The target is a bacterial transcriptional regulator of the Rrf2 family, and the binder is an antibody Fv.

Target sequence: MKISRASDYAIRGLVYMAKKPAGSICFVKDIAKNTDSPASFMSKIFQSLAKSGLVHSFIGTKGGFTFNIPPENITIKMIVEIIDGPVVLNRCVVNKSSCRNVGNCDVHFMWADIQKMLTKALSSYSIADFASNTHKNKLSEYDLNFS

Starting design: VH: DVQLQESGPSLVKPSQTLSLTCSVTGDSITSGIWSWIRKFPGNRLEYMGYVILYGSTYYNPSLKSRISITRDTSKNQYYLDLNSVTTEDTATYYCANYGFDYWGQGTLVTVSA VL: DIVLTQSPATLSVTPGNSVSLSCRASQSVSIHLHWYQQKSHESPRLLIKYASELESGIPSRFSGSGSGTDFTLSINSVETEDFGMYFCQQTFSANSTFGGGTKLEIK

Backbone model:
Amino acid sequence: MKISRASDYAIRGLVYMAKKPAGSICFVKDIAKNTDSPASFMSKIFQSLAKSGLVHSFIGTKGGFTFNIPPENITIKMIVEIIDGPVVLNRCVVNKSSCRNVGNCDVHFMWADIQKMLTKALSSYSIADFASNTHKNKLSEYDLNFS
Amino acid sequence: DVQLQESGPSLVKPSQTLSLTCSVTGDSITSGIWSWIRKFPGNRLEYMGYVILYGSTYYNPSLKSRISITRDTSKNQYYLDLNSVTTEDTATYYCANYGFDYWGQGTLVTVSA
Amino acid sequence: DIVLTQSPATLSVTPGNSVSLSCRASQSVSIHLHWYQQKSHESPRLLIKYASELESGIPSRFSGSGSGTDFTLSINSVETEDFGMYFCQQTFSANSTFGGGTKLEIK
């Protein structure tokens, strides 16, 4: 599973907004500039976020957005779901009849368990966590050794 | 055009679970944020919580141990369960989207023995 | 919780006159304040969102102003269909709250 480029930029854009004073209106050109993303790409992403209800888009402002859902309630899972759709490892987890066509019930239970762990992990991070120093404490709990 | 309609019992006994259904037409419940709000006698409104997309929820902290909001995307419905009710839960219950531009008609639920 | 205090509790007005309804927040809610009308036996109707944005389909005699802690709903030349309850709501905090309401009634 790979987080899409659009989901990655959505997360970065929302973190930028969350670092601003609460209730701030942020413009797409400033969001794009401060996240090193093309303004047109960021604009499409934020229109999707507005359509979903996570942010509010002000009519008559030049791409101004504010949080509609407070950033402490916006989880990484929600963002990925808005941009990429449901977080699913494979079809077997979503449709039990696919297990009979691909593998046995024992394999299905393994994938279902891993799916629950992934969902729990993505739900454990909010946008507000990355706008404050508390995110450093969460990162220190992981030993990321790729050697 | 989006329309919401509450349904469920009008009378619930204390200590039981209050269960309501919101039926949504004109839009998919997977495309927005869907809420429950209640209005007590005396015109006090209370935001209860929401469900979004594929099941993520928010609950008012004053209700968090008693409330559950779920959905069934195949029926385009979402639900309120409020456990262990008392007479203080007597209210008119509304479903609404989170933008609050679409509301159901409201349903009065009375909690009494 | 952020407390929203609406005043006056009741406002009597002759149709054709203009009125202003107040909503005061216990702490700043920036522009995240919304106004609703609720008539007897009806659900709430969104009038103004984000302090000053008029909702589609709402008559232009309604307007909103303010930011931070002090907000006003204005009705220019009140019509008979405008009588009912008016509520403010903040969505600034995760725990959204409503004001206690102002009843607008015929004088």

The site spans strand residues H56 and T66, loop residues such as A22, F58 and I69, and helical residues including K77 and M78. Binder residues carry H: (heavy chain) or L: (light chain), unprefixed residues belong to the target, and numbering is sequential along each chain. All structures and outcomes here are computed predictions, not measurements. Each mutant is built on and compared with the template, the best design so far.

In CDR-L2, L:Y50 lies against H56, F58 and T66 and hydrogen-bonds to N68. What does L:Y50R do? Predicted binding is far weaker, and the model cannot place the antibody reliably. A flexible, charged arginine is probably a poor substitute for a flat ring on this patch.

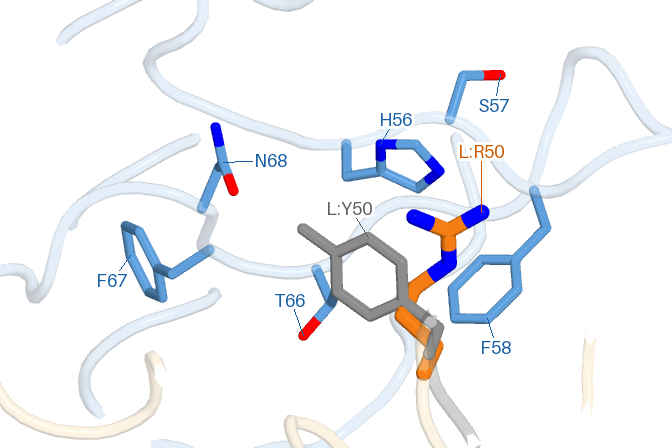
L:Y50R near H56, F58, T66 and N68, with the old side chain gray, the new one orange and target residues blue. Dashes in these pictures mark polar contacts in a single prediction; the text counts only contacts that most of the models share.

How does L:F92Y fare, given that this CDR-L3 phenylalanine rests on A22? It scores below the template. Tyrosine still meets A22, but L:S30 loses its hydrogen bond to the G23 backbone. The added hydroxyl may be awkward beside this target loop.

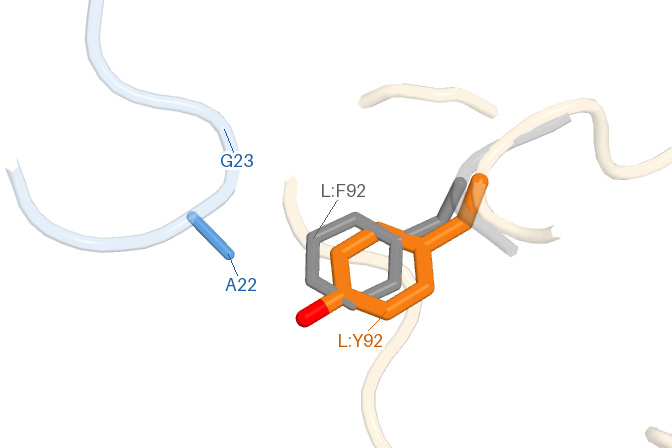
L:F92Y beside A22 and G23.

H:S56, in CDR-H2, only grazes K77 and M78. Does H:S56N make a difference? Predicted binding is essentially unchanged, so the template stays. Asparagine settles against M78, but that contact apparently adds little.

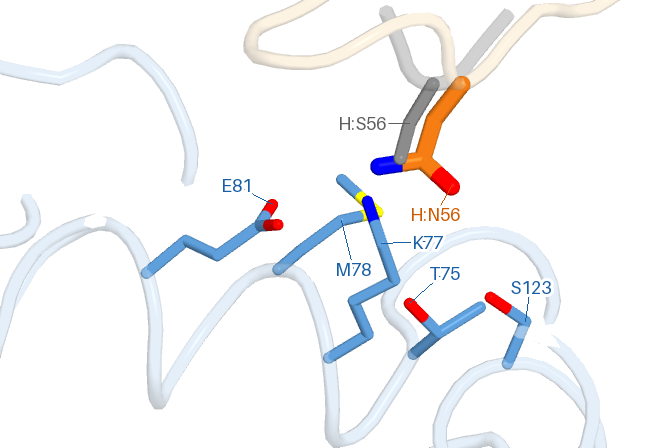
H:S56N near K77, M78 and E81.

L:E53, in CDR-L2, hydrogen-bonds to H56. What follows from reversing its charge with L:E53K? The mutation is predicted to destabilize the complex. Lysine merely brushes H56 and S57, and the bond from L:S30 to G23 disappears too. Unlike glutamate, lysine cannot accept a hydrogen bond from histidine, which may explain the decline.

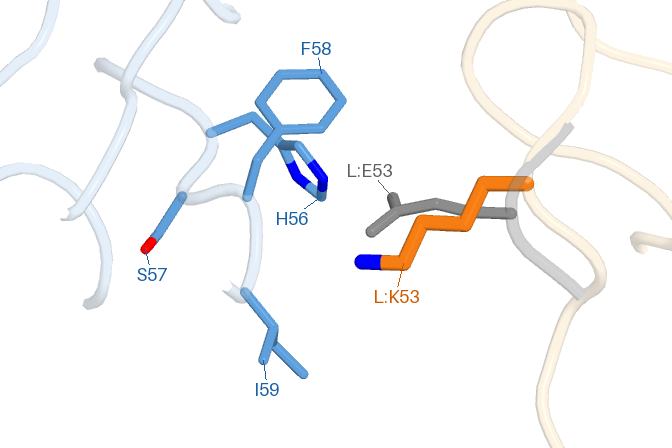
L:E53K near H56, S57 and F58.

Framework residue L:K49 leans on H56, next to L:Y50 and its contacts with H56, F58, T66 and N68. What about L:K49P+L:Y50H? This mutant scores far below the template and has no dependable binding geometry. Proline could distort the backbone, and histidine offers a smaller, more polar ring, but their effects cannot be separated.

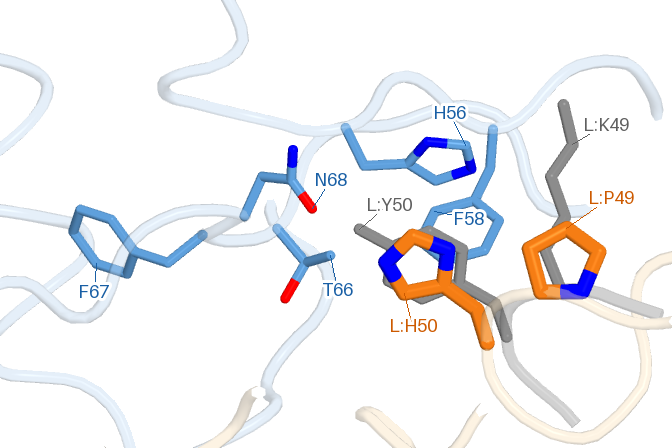
L:K49P+L:Y50H near H56, F58, T66 and N68.

H:I52 of CDR-H2 touches M78, while the ring of L:Y50 covers H56, F58 and T66 and its bond reaches N68. How does H:I52M+L:Y50F compare? Predicted binding is stronger, and this mutant becomes the template. Methionine keeps M78, phenylalanine keeps the ring contacts without the N68 bond, and H:Y54 gains contact with G85. That bond seems dispensable, though either mutation could supply the gain.

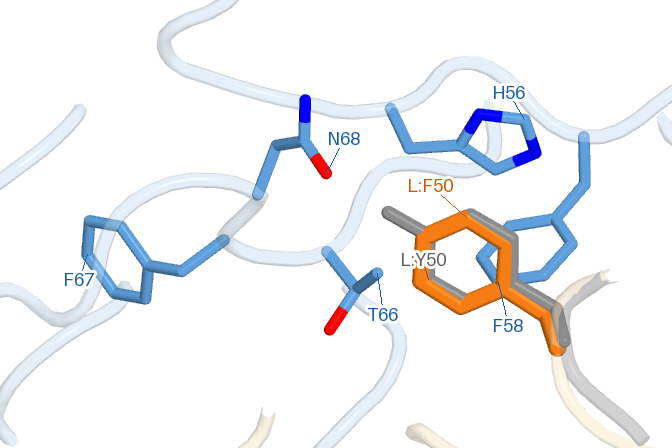
L:Y50F near H56, F58, T66 and N68.

L:H32 in CDR-L1 touches G23 and bonds to T66, L:E53 bonds to H56, and L:A94 in CDR-L3 skims P70 and N73. What comes of L:H32Q+L:E53R+L:A94F? It is predicted to destabilize the complex greatly, leaving the antibody's placement uncertain. Changing hydrogen-bonding residues while adding a bulky ring may disrupt the fit, but no single mutation can be blamed.

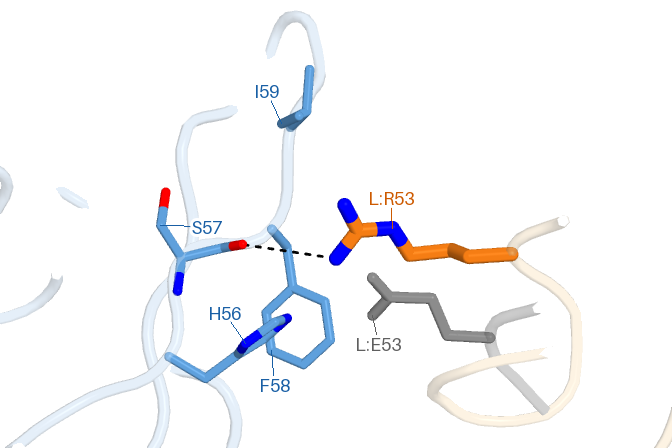
L:E53R near H56, F58 and I59.

H:Y50 in CDR-H2 sits against I69, and L:E53 bonds to H56. What happens when H:Y50S+L:E53D shortens both? The mutant falls far below the template, with no trustworthy model of the complex. Serine may leave I69 uncovered, and aspartate may fall short of H56 despite keeping the charge. Either could be responsible.

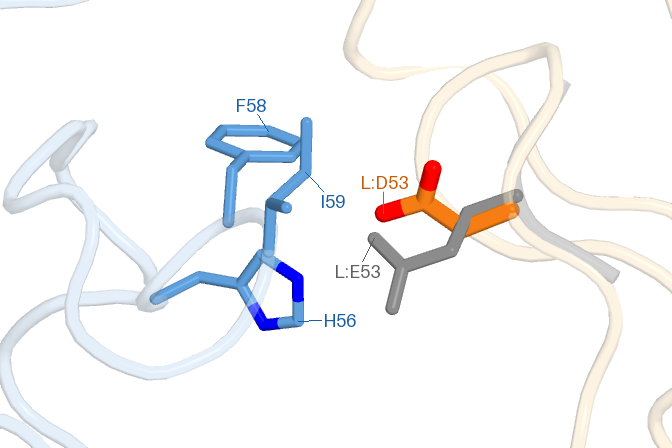
L:E53D near H56, F58 and I59.

H:S56 lies at the fringe of K77, M78 and E81, H:Y98 in CDR-H3 presses on N68 and I69, and L:A94 skims P70 and N73. What is the effect of H:S56D+H:Y98S+L:A94S? The combination is predicted to stabilize the complex and is carried forward. H:D56 forms a salt bridge with K77 and touches M78, although the like-charged E81 is close. L:S94 hydrogen-bonds to E72 and N73, H:S98 only grazes G53 and N68, and H:M52 gains L54. The new polar pairings plausibly outweigh the lost ring, though none is tested alone.

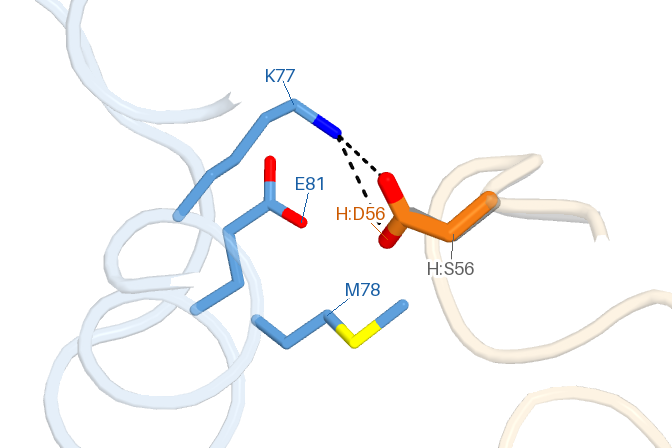
H:S56D near K77, M78 and E81.

Where does H:Y58P lead, replacing a CDR-H2 tyrosine that rests on N73? Predicted binding is weaker. Proline hardly reaches N73, and contacts vanish between H:Y50 and I69, H:M52 and L54, and H:Y54 and G85. Such scattered losses suggest that proline's constrained backbone shifts the loop.

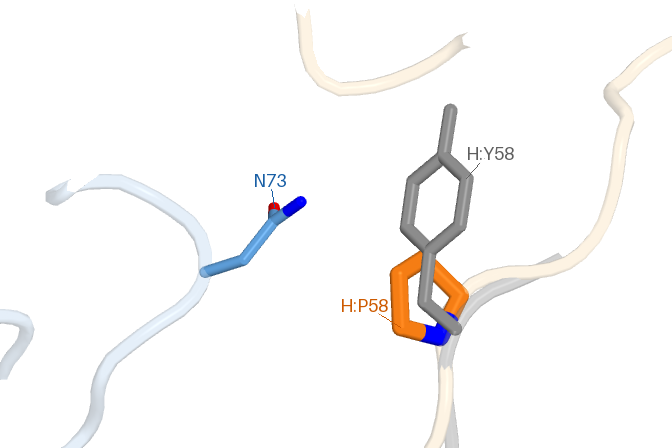
H:Y58P beside N73.

H:S31 in CDR-H1 brushes K51, L:F92 rests on A22, and L:S94 bonds to E72 and N73. How does H:S31E+L:F92V+L:S94L turn out? It scores below the template. Glutamate contacts K51, valine leaves A22 and just skims P70, and H:D56 loses M78. Leucine lies against I69, P70 and N73 but cannot make serine's side-chain hydrogen bonds. Those lost bonds are one possible cause among several.

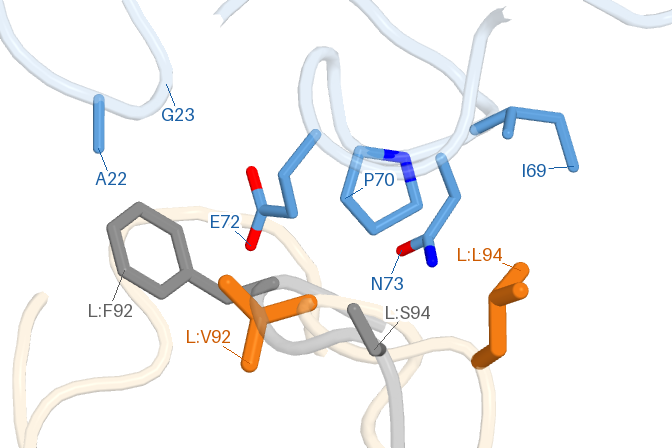
L:F92V+L:S94L near A22, P70, E72 and N73.

L:F50 spans H56, F58 and T66. What does another hydrophobic side chain do there, in L:F50L? Modelled binding is much weaker. Leucine retains H56 and F58 but loses T66, while H:M52 loses L54 and H:L53 gains M78. Hydrophobicity alone seems insufficient, and the patch probably needs a broad aromatic face.

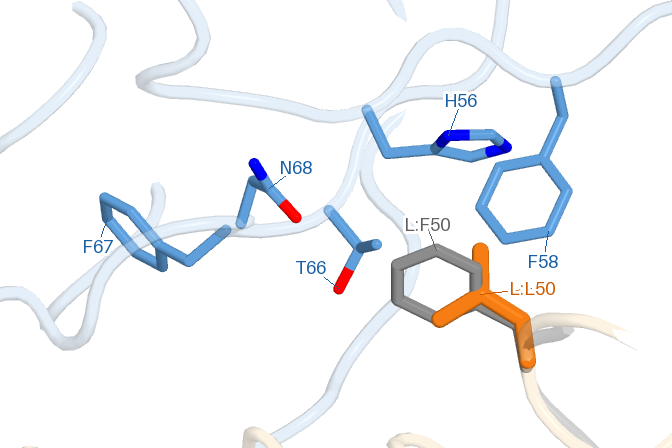
L:F50L near H56, F58 and T66.

And what of L:F92I, which replaces the ring lying on A22? It scores about level with the template, which is retained. Isoleucine still contacts A22, suggesting that a sizeable nonpolar side chain is enough here.

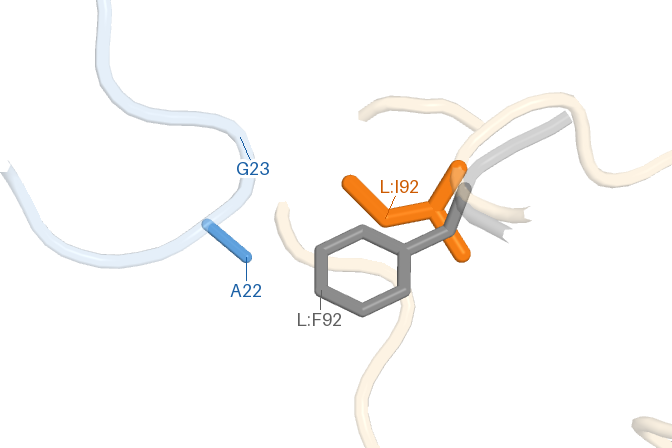
L:F92I beside A22 and G23.

H:Y58 touches N73, and L:S30 in CDR-L1 sits against G23 and bonds to its backbone. What results from H:Y58H+L:S30Y? Predicted binding hardly moves, and the template stands. Histidine makes only faint contact with N73, and H:Y50 loses I69. The new tyrosine trades the backbone bond for contact with A22 and G23. Gains and losses may cancel, or these contacts may matter little.

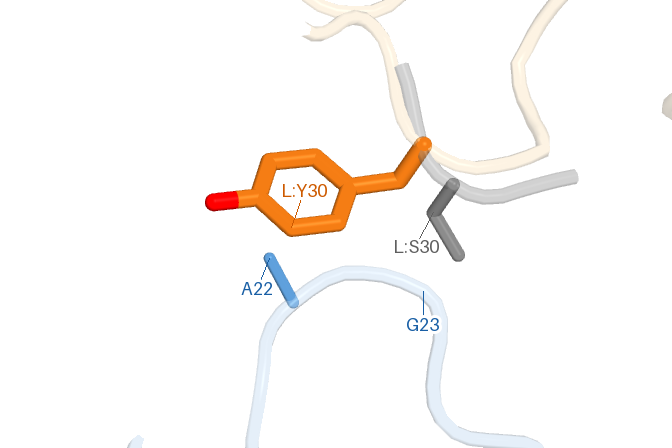
L:S30Y beside A22 and G23.

H:L53, in CDR-H2, lies against E81 and I82. What happens when H:L53G removes its side chain? The mutant scores above the template and replaces it. Glycine makes no lasting target contact, and H:Y54 loses G85, so the contacts do not explain the gain. Perhaps glycine relieves strain in the loop.

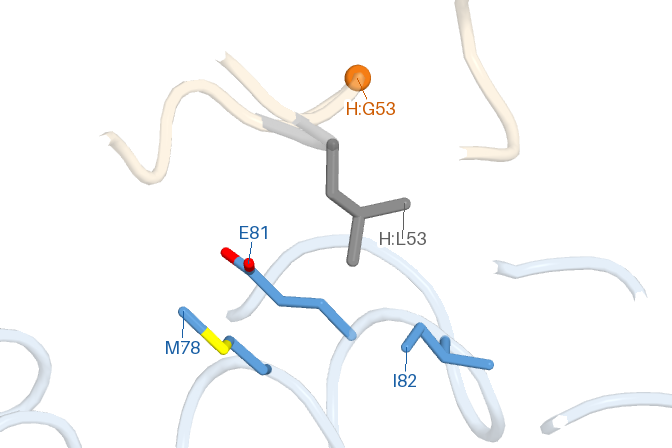
H:L53G near M78, E81 and I82.

The best design overall carries H:I52M+H:L53G+H:S56D+H:Y98S+L:Y50F+L:A94S. Its predicted binding is far stronger than that of the starting design, and its interface is modelled with confidence.

Final design: VH: DVQLQESGPSLVKPSQTLSLTCSVTGDSITSGIWSWIRKFPGNRLEYMGYVMGYGDTYYNPSLKSRISITRDTSKNQYYLDLNSVTTEDTATYYCANSGFDYWGQGTLVTVSA VL: DIVLTQSPATLSVTPGNSVSLSCRASQSVSIHLHWYQQKSHESPRLLIKFASELESGIPSRFSGSGSGTDFTLSINSVETEDFGMYFCQQTFSSNSTFGGGTKLEIK

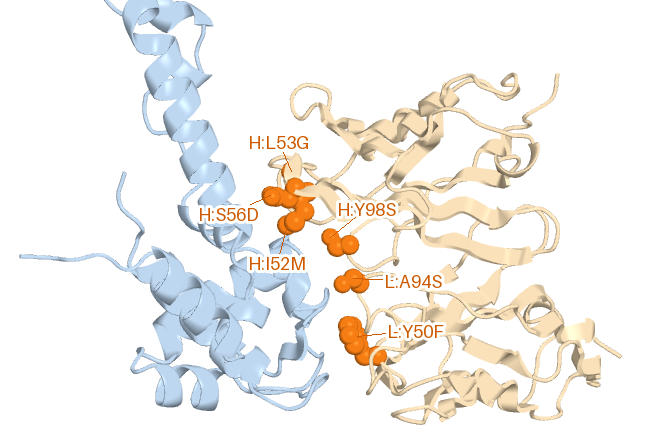
The whole final complex, with the target pale blue, the binder pale orange and side chains that differ from the start as orange spheres.

The predictions most clearly favor a large aromatic ring at L:50 over H56, F58 and T66, along with glutamate at L:53 to bond with H56. Beside A22, they accept phenylalanine or isoleucine at L:92. On the heavy chain, the best model covers I69 with H:I33 and H:Y50, L54 and M78 with H:M52, and E81 and P86 with H:Y54, and it favors glycine over leucine at H:53. Aspartate at H:56 facing K77 and serine at L:94 facing E72 and N73 look useful, though their support comes from combined mutations. The predictions argue against arginine or leucine at L:50, lysine at L:53, tyrosine at L:92 and proline at H:58.